The target is a bacterial transferase hexapeptide family protein from Bacteroidales, possibly just one domain of it: MGTVYEQRVRKRGCIHFLVGLFVRIPPFLKFSYSRLIARAKGATIDRSATFPIAVAKKFNRCVTIDSNVSIGHDVDFTSMLCPMHIGHHAIIGNNVSFILSTHDIDSSEWTHIQPGKGLEIEPYVWICPNSIILPNVQRIGYGAVIGAGSVVTKDIPPMTVVGGNPAKRIRDRKTVHSDICVESLLAGDLLTYIKTYMTK

The starting binder is a nanobody: QVQLAETGGGLVQPGGARTLSCAASESSINVIAMGWYRQAPGKPRELVAEINKYGSIYYGDSLKGRFTISRDNAANTVNLQMNNLAPEDTALYYCNAIIRKKGEARRYWGQGTQVTVSS

Numbering runs sequentially along each chain, with no antibody scheme. The structures are computed, and each outcome reflects a predicted interface, with no affinity ever measured.

The site is mostly loops. The binder's CDR2 meets target Glu122, Arg139 and Ile156 to Pro158, while framework Leu47 and Asp61 reach target Pro157 and Lys154. CDR1 touches target Tyr142, and CDR3 runs from target Pro158 and Met159 to the stretch between Asp172 and Ser178. Every swap is in the binder and is made on the current lead, initially the starting design.

Round one tries Ser56Pro in CDR2, and the predicted verdict is a large loss. Serine packs against target Arg139 and hydrogen-bonds to it, whereas proline only packs. The missing bond may matter, as may proline's restriction of the loop backbone.

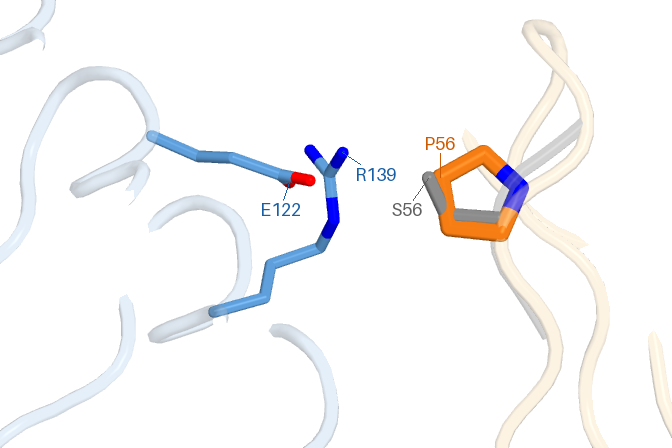
Ser56Pro beside target Glu122 and Arg139, with the old side chain gray, the new one orange and target residues blue. Dashes in these pictures mark polar contacts in a single prediction; the description keeps to bonds found in a majority of the models.

The next variant, Gly103Asn, Ala105Leu and Arg106Lys in CDR3, may well bind far less tightly than the current lead. The backbone bonds to target Ser178 and Val176 survive, and asparagine and leucine add packing on target Asp179 and Val176. Lysine only grazes target Thr175, where arginine packed. These modest changes don't explain so large a drop.

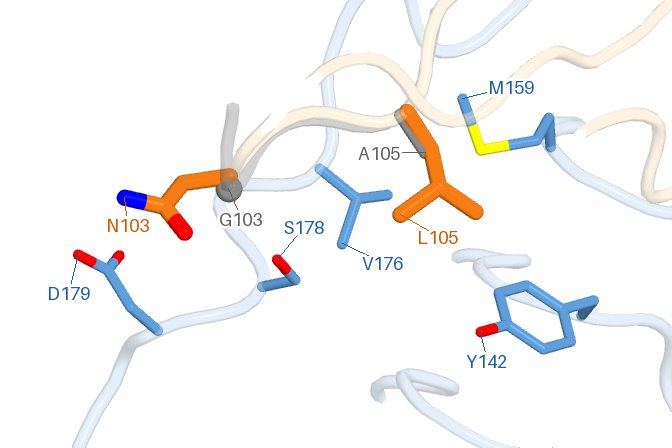
Ala105Leu and Gly103Asn near target Tyr142, Val176, Ser178 and Asp179.

With Tyr58Asn, Ala105Glu and Arg107Ile, the binder is expected to bind far less tightly. No reliable pose emerges, so we know only what is given up. Tyr58 bonded to target Glu122 and lay across Arg139 and Ile156 to Pro158. Ala105 packed on target Tyr142, and Arg107 bonded to the target's Pro158 backbone and paired with Asp172. Any of these could be responsible.

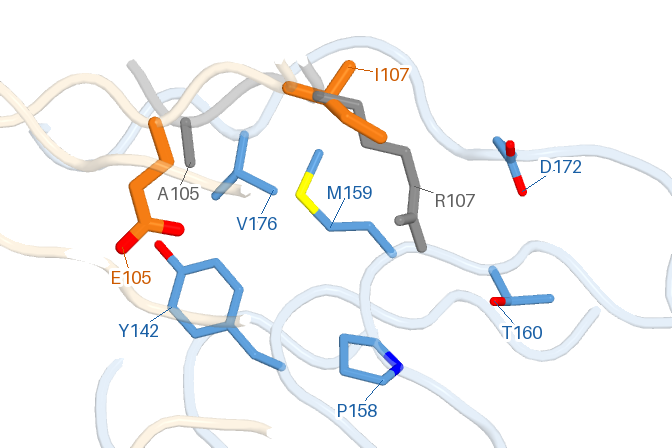
Ala105Glu and Arg107Ile overlaid on the earlier pose, near target Tyr142, Pro158 and Asp172.

Ile32Val with Arg107Ser gives a much worse predicted binder, again without a trustworthy pose. Valine only trims the CDR1 side chain resting on target Tyr142. Serine lacks arginine's reach and charge, which makes it the likelier culprit, though the pair cannot prove that.

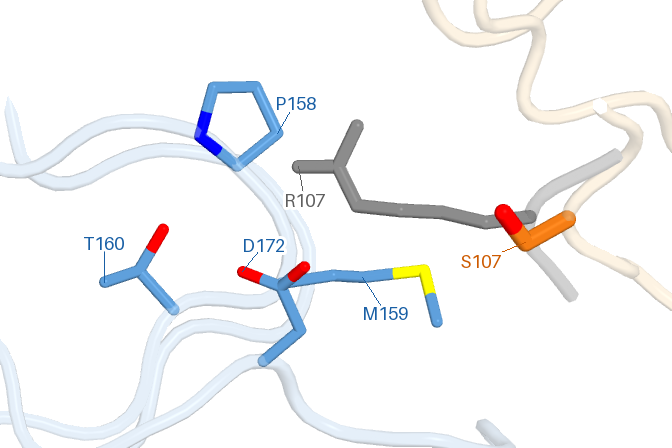
Arg107Ser overlaid on the earlier pose, near target Pro158 and Asp172.

Round five combines Ile32Pro, Arg100Pro and Arg107Pro, for a large predicted loss. Pro32 still packs on target Tyr142, and position 100 stays marginal. Pro107 merely brushes target Met159 and Lys174, without arginine's polar links. Binder Glu50 gains a salt bridge to target Arg139 as Ser56 lets go of it. Prolines in CDR3 may also distort the loop.

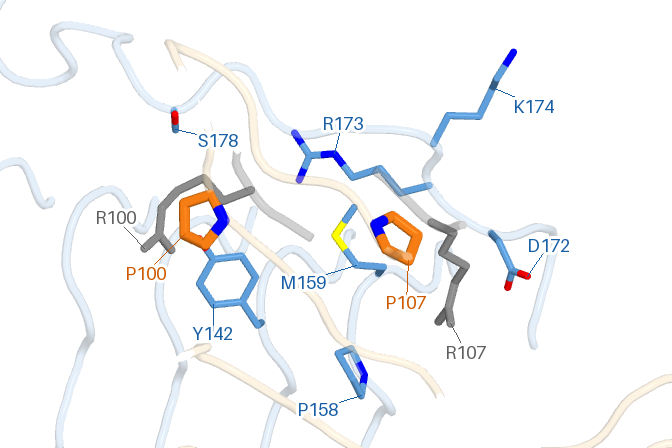
Arg107Pro and Arg100Pro near target Tyr142, Pro158, Asp172 and Ser178.

A variant carrying Ile98Glu, Gly103Gln and Arg107Tyr may well bind far more weakly, and its placement is uncertain. Glutamate puts a charge where isoleucine packed on the target's nonpolar Pro158 and Met159, glutamine adds bulk where glycine bonded to Ser178, and tyrosine cannot form the salt bridge. Each is a plausible liability.

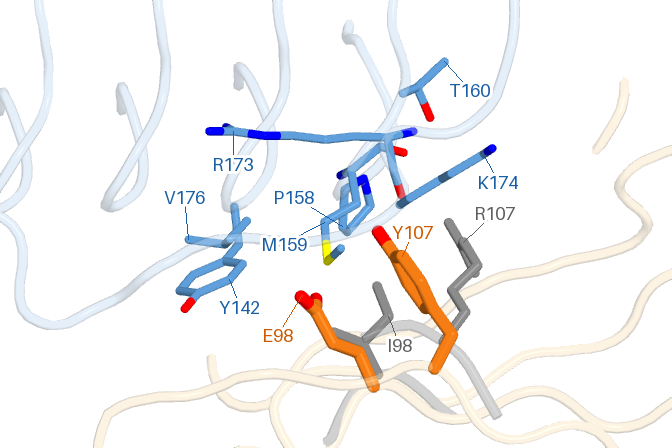
Arg107Tyr and Ile98Glu overlaid on the earlier pose, near target Tyr142, Pro158 and Met159.

With Ser56Asn and Arg107Pro, binding is expected to be much weaker, and no pose is convincing. Asparagine could in principle still bond to target Arg139, but proline has nothing to donate to the target's Pro158 carbonyl. Suspicion again falls on losing Arg107.

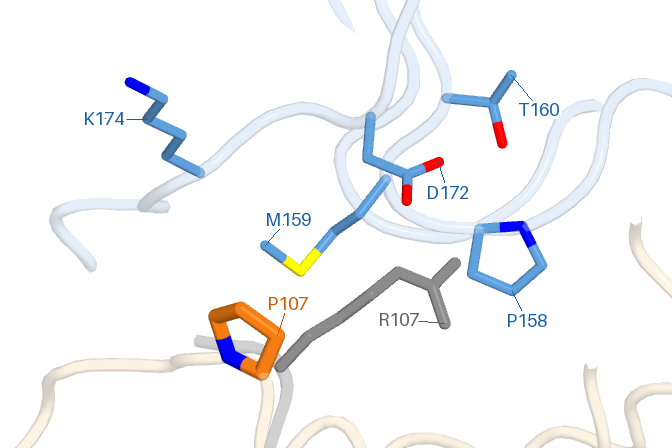
Arg107Pro overlaid on the earlier pose, near target Pro158 and Asp172.

Arg100His in CDR3 makes a better predicted binder. Arginine hardly reached target Ser178, whereas histidine both packs against it and hydrogen-bonds to it. A compact ring probably holds its polar group beside the serine more steadily than a long, flexible chain. This becomes the current lead.

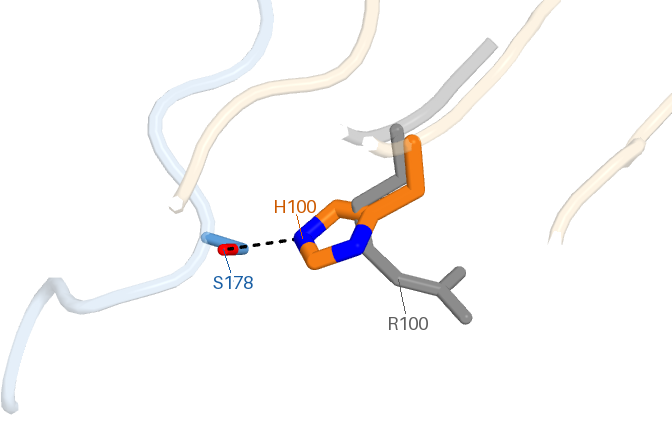
Arg100His beside target Ser178.

Round nine tests Tyr58Leu, and the prediction is a loss. Tyrosine bonds to target Glu122 and covers Arg139, Gly141 and Ile156 to Pro158. Leucine packs only on target Asp155 and Pro157, and binder Ser56 stops packing on Arg139. Leucine seems to cover too little of this broad patch.

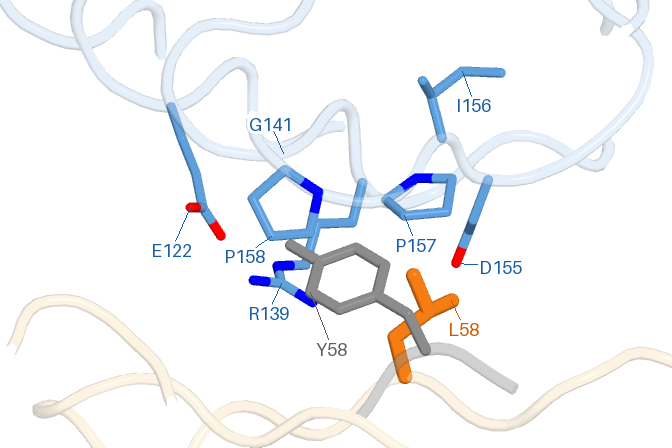
Tyr58Leu among target Glu122, Arg139, Gly141 and Asp155 to Pro158.

The Tyr58Phe and Glu104Leu variant may well bind far less tightly than the current lead. The pose shifts, leaving phenylalanine grazing target His88 and leucine without the contact glutamate had with target Thr175. Losing the hydroxyl that bonded to target Glu122 could contribute, but the contacts don't reveal why the binder moves.

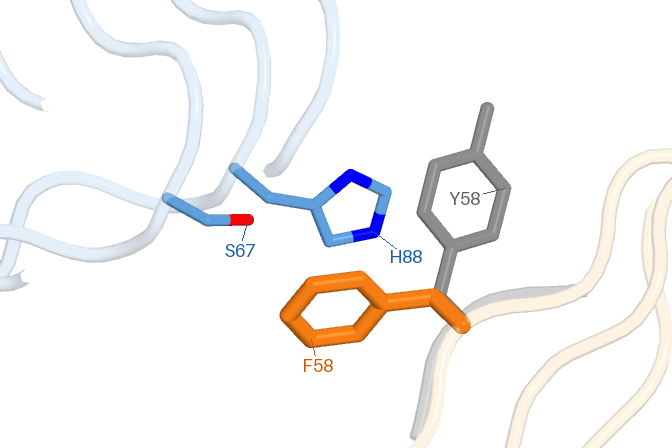
Tyr58Phe near target Ser67 and His88, with the earlier binder overlaid on the variant's pose.

With Tyr58Ile, the binder is expected to bind about as tightly, so the lead stays. Isoleucine also gives up the bond to target Glu122, which is therefore dispensable here. Unlike leucine, it keeps hold of target Arg139 while packing on Asp155 and Pro157. Binder Asn52 now packs on Arg139 too, and Ser56 bonds to it through its backbone, which may make up for the ring.

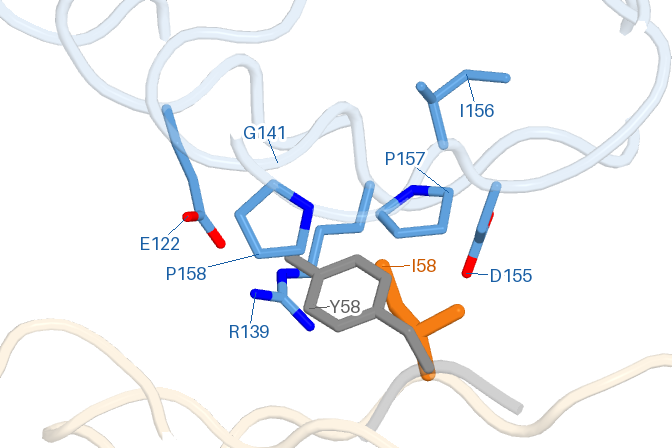
Tyr58Ile among target Glu122, Arg139, Gly141 and Asp155 to Pro158.

Ser56Trp, Tyr58Ala and Gly103Trp together make a far worse predicted binder. Trp56 packs on target Arg139 without serine's bond. Ala58 scarcely reaches target Pro157, and binder Leu47 loses that proline as well. Trp103 keeps its backbone bonds and adds packing on target Gly2, Thr3 and Asp179, which probably cannot repay the emptied patch at 58.

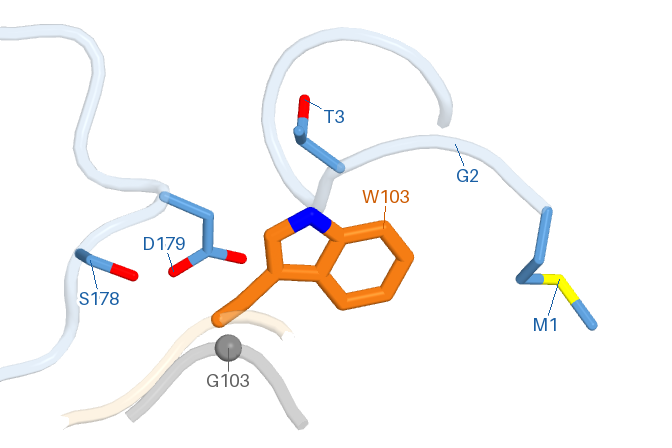
Gly103Trp near target Gly2, Thr3, Ser178 and Asp179.

Round thirteen pairs Arg106Tyr with Arg107Tyr, and the computed verdict is a large loss. In the current lead, these arginines bond to target Thr175 and the Pro158 backbone. The variant docks differently, with Tyr106 making no lasting contact and Tyr107 against target His85, Glu120 and Pro123. The rings apparently cannot hold CDR3 in its original place.

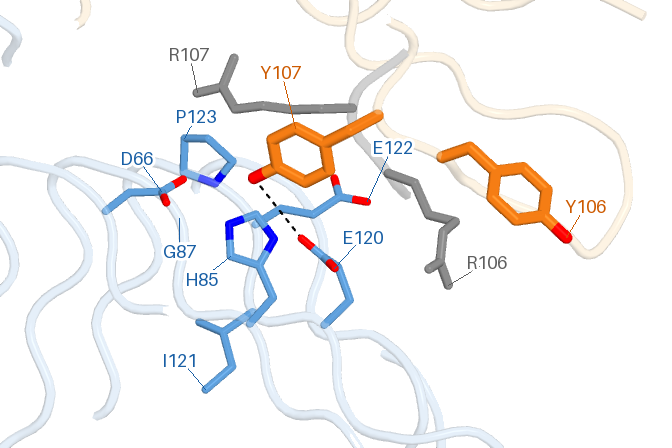
Arg107Tyr and Arg106Tyr near target His85, Glu120 and Pro123, with the earlier binder overlaid on the variant's pose.

Taken alone, Arg107Met may well bind far less tightly, and it yields no dependable pose. This isolates position 107. Methionine is long and flexible too, but has no charge and cannot donate the hydrogen bond to the target's Pro158 backbone. The guanidinium group seems essential, which fits every earlier replacement here.

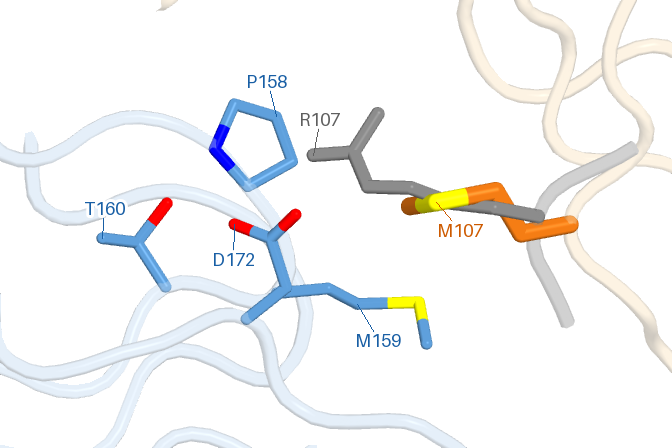
Arg107Met overlaid on the earlier pose, near target Pro158, Met159 and Asp172.

With Ile32Glu and Arg106Lys, binding is expected to stay about the same, and the lead is unchanged. Glutamate still packs on target Tyr142, now joined by binder Ile98, while lysine packs on target Thr175 in place of arginine's bond. Both positions look tolerant, suggesting that round two's drop owes more to the swaps at 103 or 105.

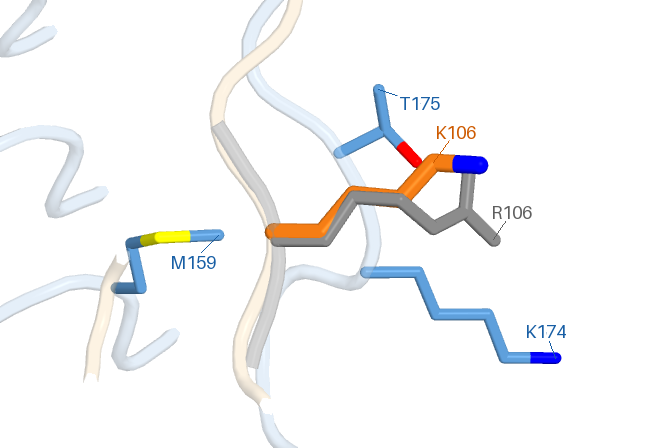
Arg106Lys near target Met159, Lys174 and Thr175.

Asn30Asp, Tyr58Trp and Glu104Ile give a better predicted binder. Position 30 in CDR1 has no steady contact either way. Tryptophan keeps tyrosine's packing, extends it to target Asp155, and trades the Glu122 bond for one to the target's Ile156 backbone. Ile104 packs on target His177 as well as Thr175, though binder Arg106 loses its bond to Thr175. The broader ring is an appealing explanation, but no swap is isolated, and all three enter the current lead.

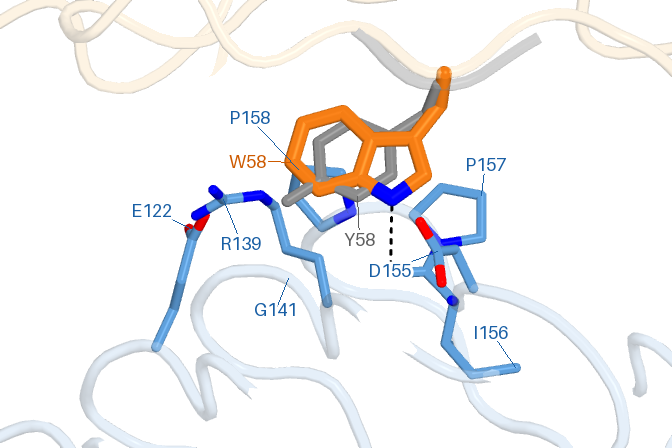
Tyr58Trp among target Glu122, Arg139, Gly141 and Asp155 to Pro158.

Round seventeen tries Val31Ile with Ser56Gly, and the predicted verdict is a gain. Position 31 stays off the target, and glycine gives up serine's bond and packing on target Arg139. Nearby, however, binder Tyr54 now packs on target Glu122 and Pro123 and bonds to Arg139 through its own backbone. Glycine may let CDR2 settle closer, which would also fit proline's poor showing, although Val31Ile could contribute. Both swaps are carried forward.

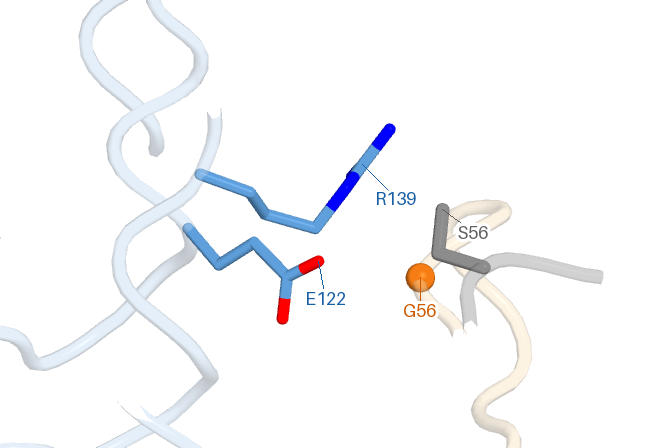
Ser56Gly beside target Glu122 and Arg139.

The Asn52Lys, Tyr54Lys and Ala105Leu variant may well bind far less tightly than the current lead. Lys52 turns a hydrogen bond with target Glu122 into a salt bridge, but Lys54 loses all of tyrosine's contacts. Leu105 keeps its backbone bond to target Val176 yet packs on Tyr124 and Val176 instead of Tyr142. Binder Ile32 also leaves Tyr142, and Trp58 loses its hydrogen bond. The new charge pair seems a poor exchange for that fit.

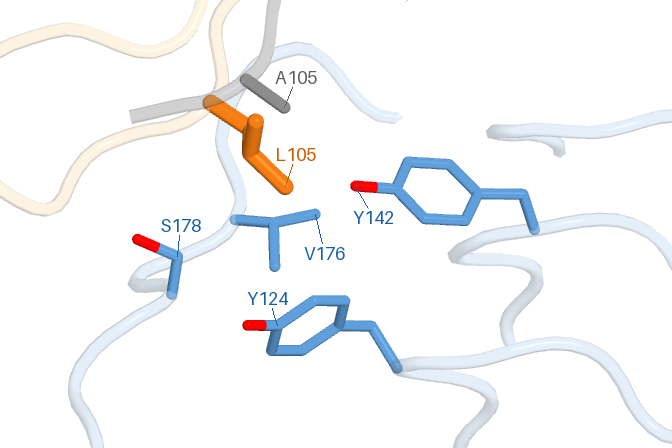
Ala105Leu near target Tyr124, Tyr142, Val176 and Ser178.

The best design comes from round seventeen and carries Asn30Asp, Val31Ile, Ser56Gly, Tyr58Trp, Arg100His and Glu104Ile. It is predicted to bind far better than the start, with a confidently modelled interface: QVQLAETGGGLVQPGGARTLSCAASESSIDIIAMGWYRQAPGKPRELVAEINKYGGIWYGDSLKGRFTISRDNAANTVNLQMNNLAPEDTALYYCNAIIHKKGIARRYWGQGTQVTVSS

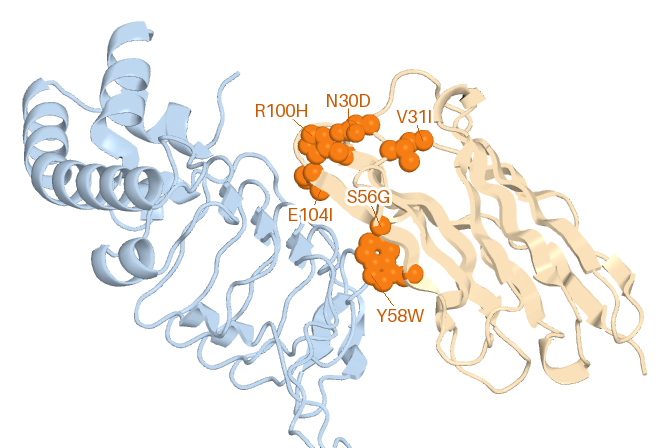
The final complex, with the target pale blue, the binder pale orange and side chains that differ from the start as orange spheres.

The predictions favor a binder anchored by both CDR2 and CDR3. In CDR2, they favor a broad side chain at 58, with tryptophan covering target Arg139, Gly141 and Asp155 to Pro158. Tyrosine at 54 lies on target Glu122 and Pro123, supported by a polar Asn52 and a flexible Gly56. In CDR3, they favor arginine at 107 for the target's Pro158 backbone and histidine at 100 for Ser178. Nonpolar Ile98 and Ile104 supply packing, while small residues at 103 and 105 bond through their backbones to target Ser178 and Val176.

Positions 32 and 106 appear to allow some variation. The predictions argue most firmly against replacing Arg107, putting proline at 56 or giving up coverage at 58. Bulk at 103 or 105 and lysines at 52 and 54 also look unpromising, though those were tested only in combination.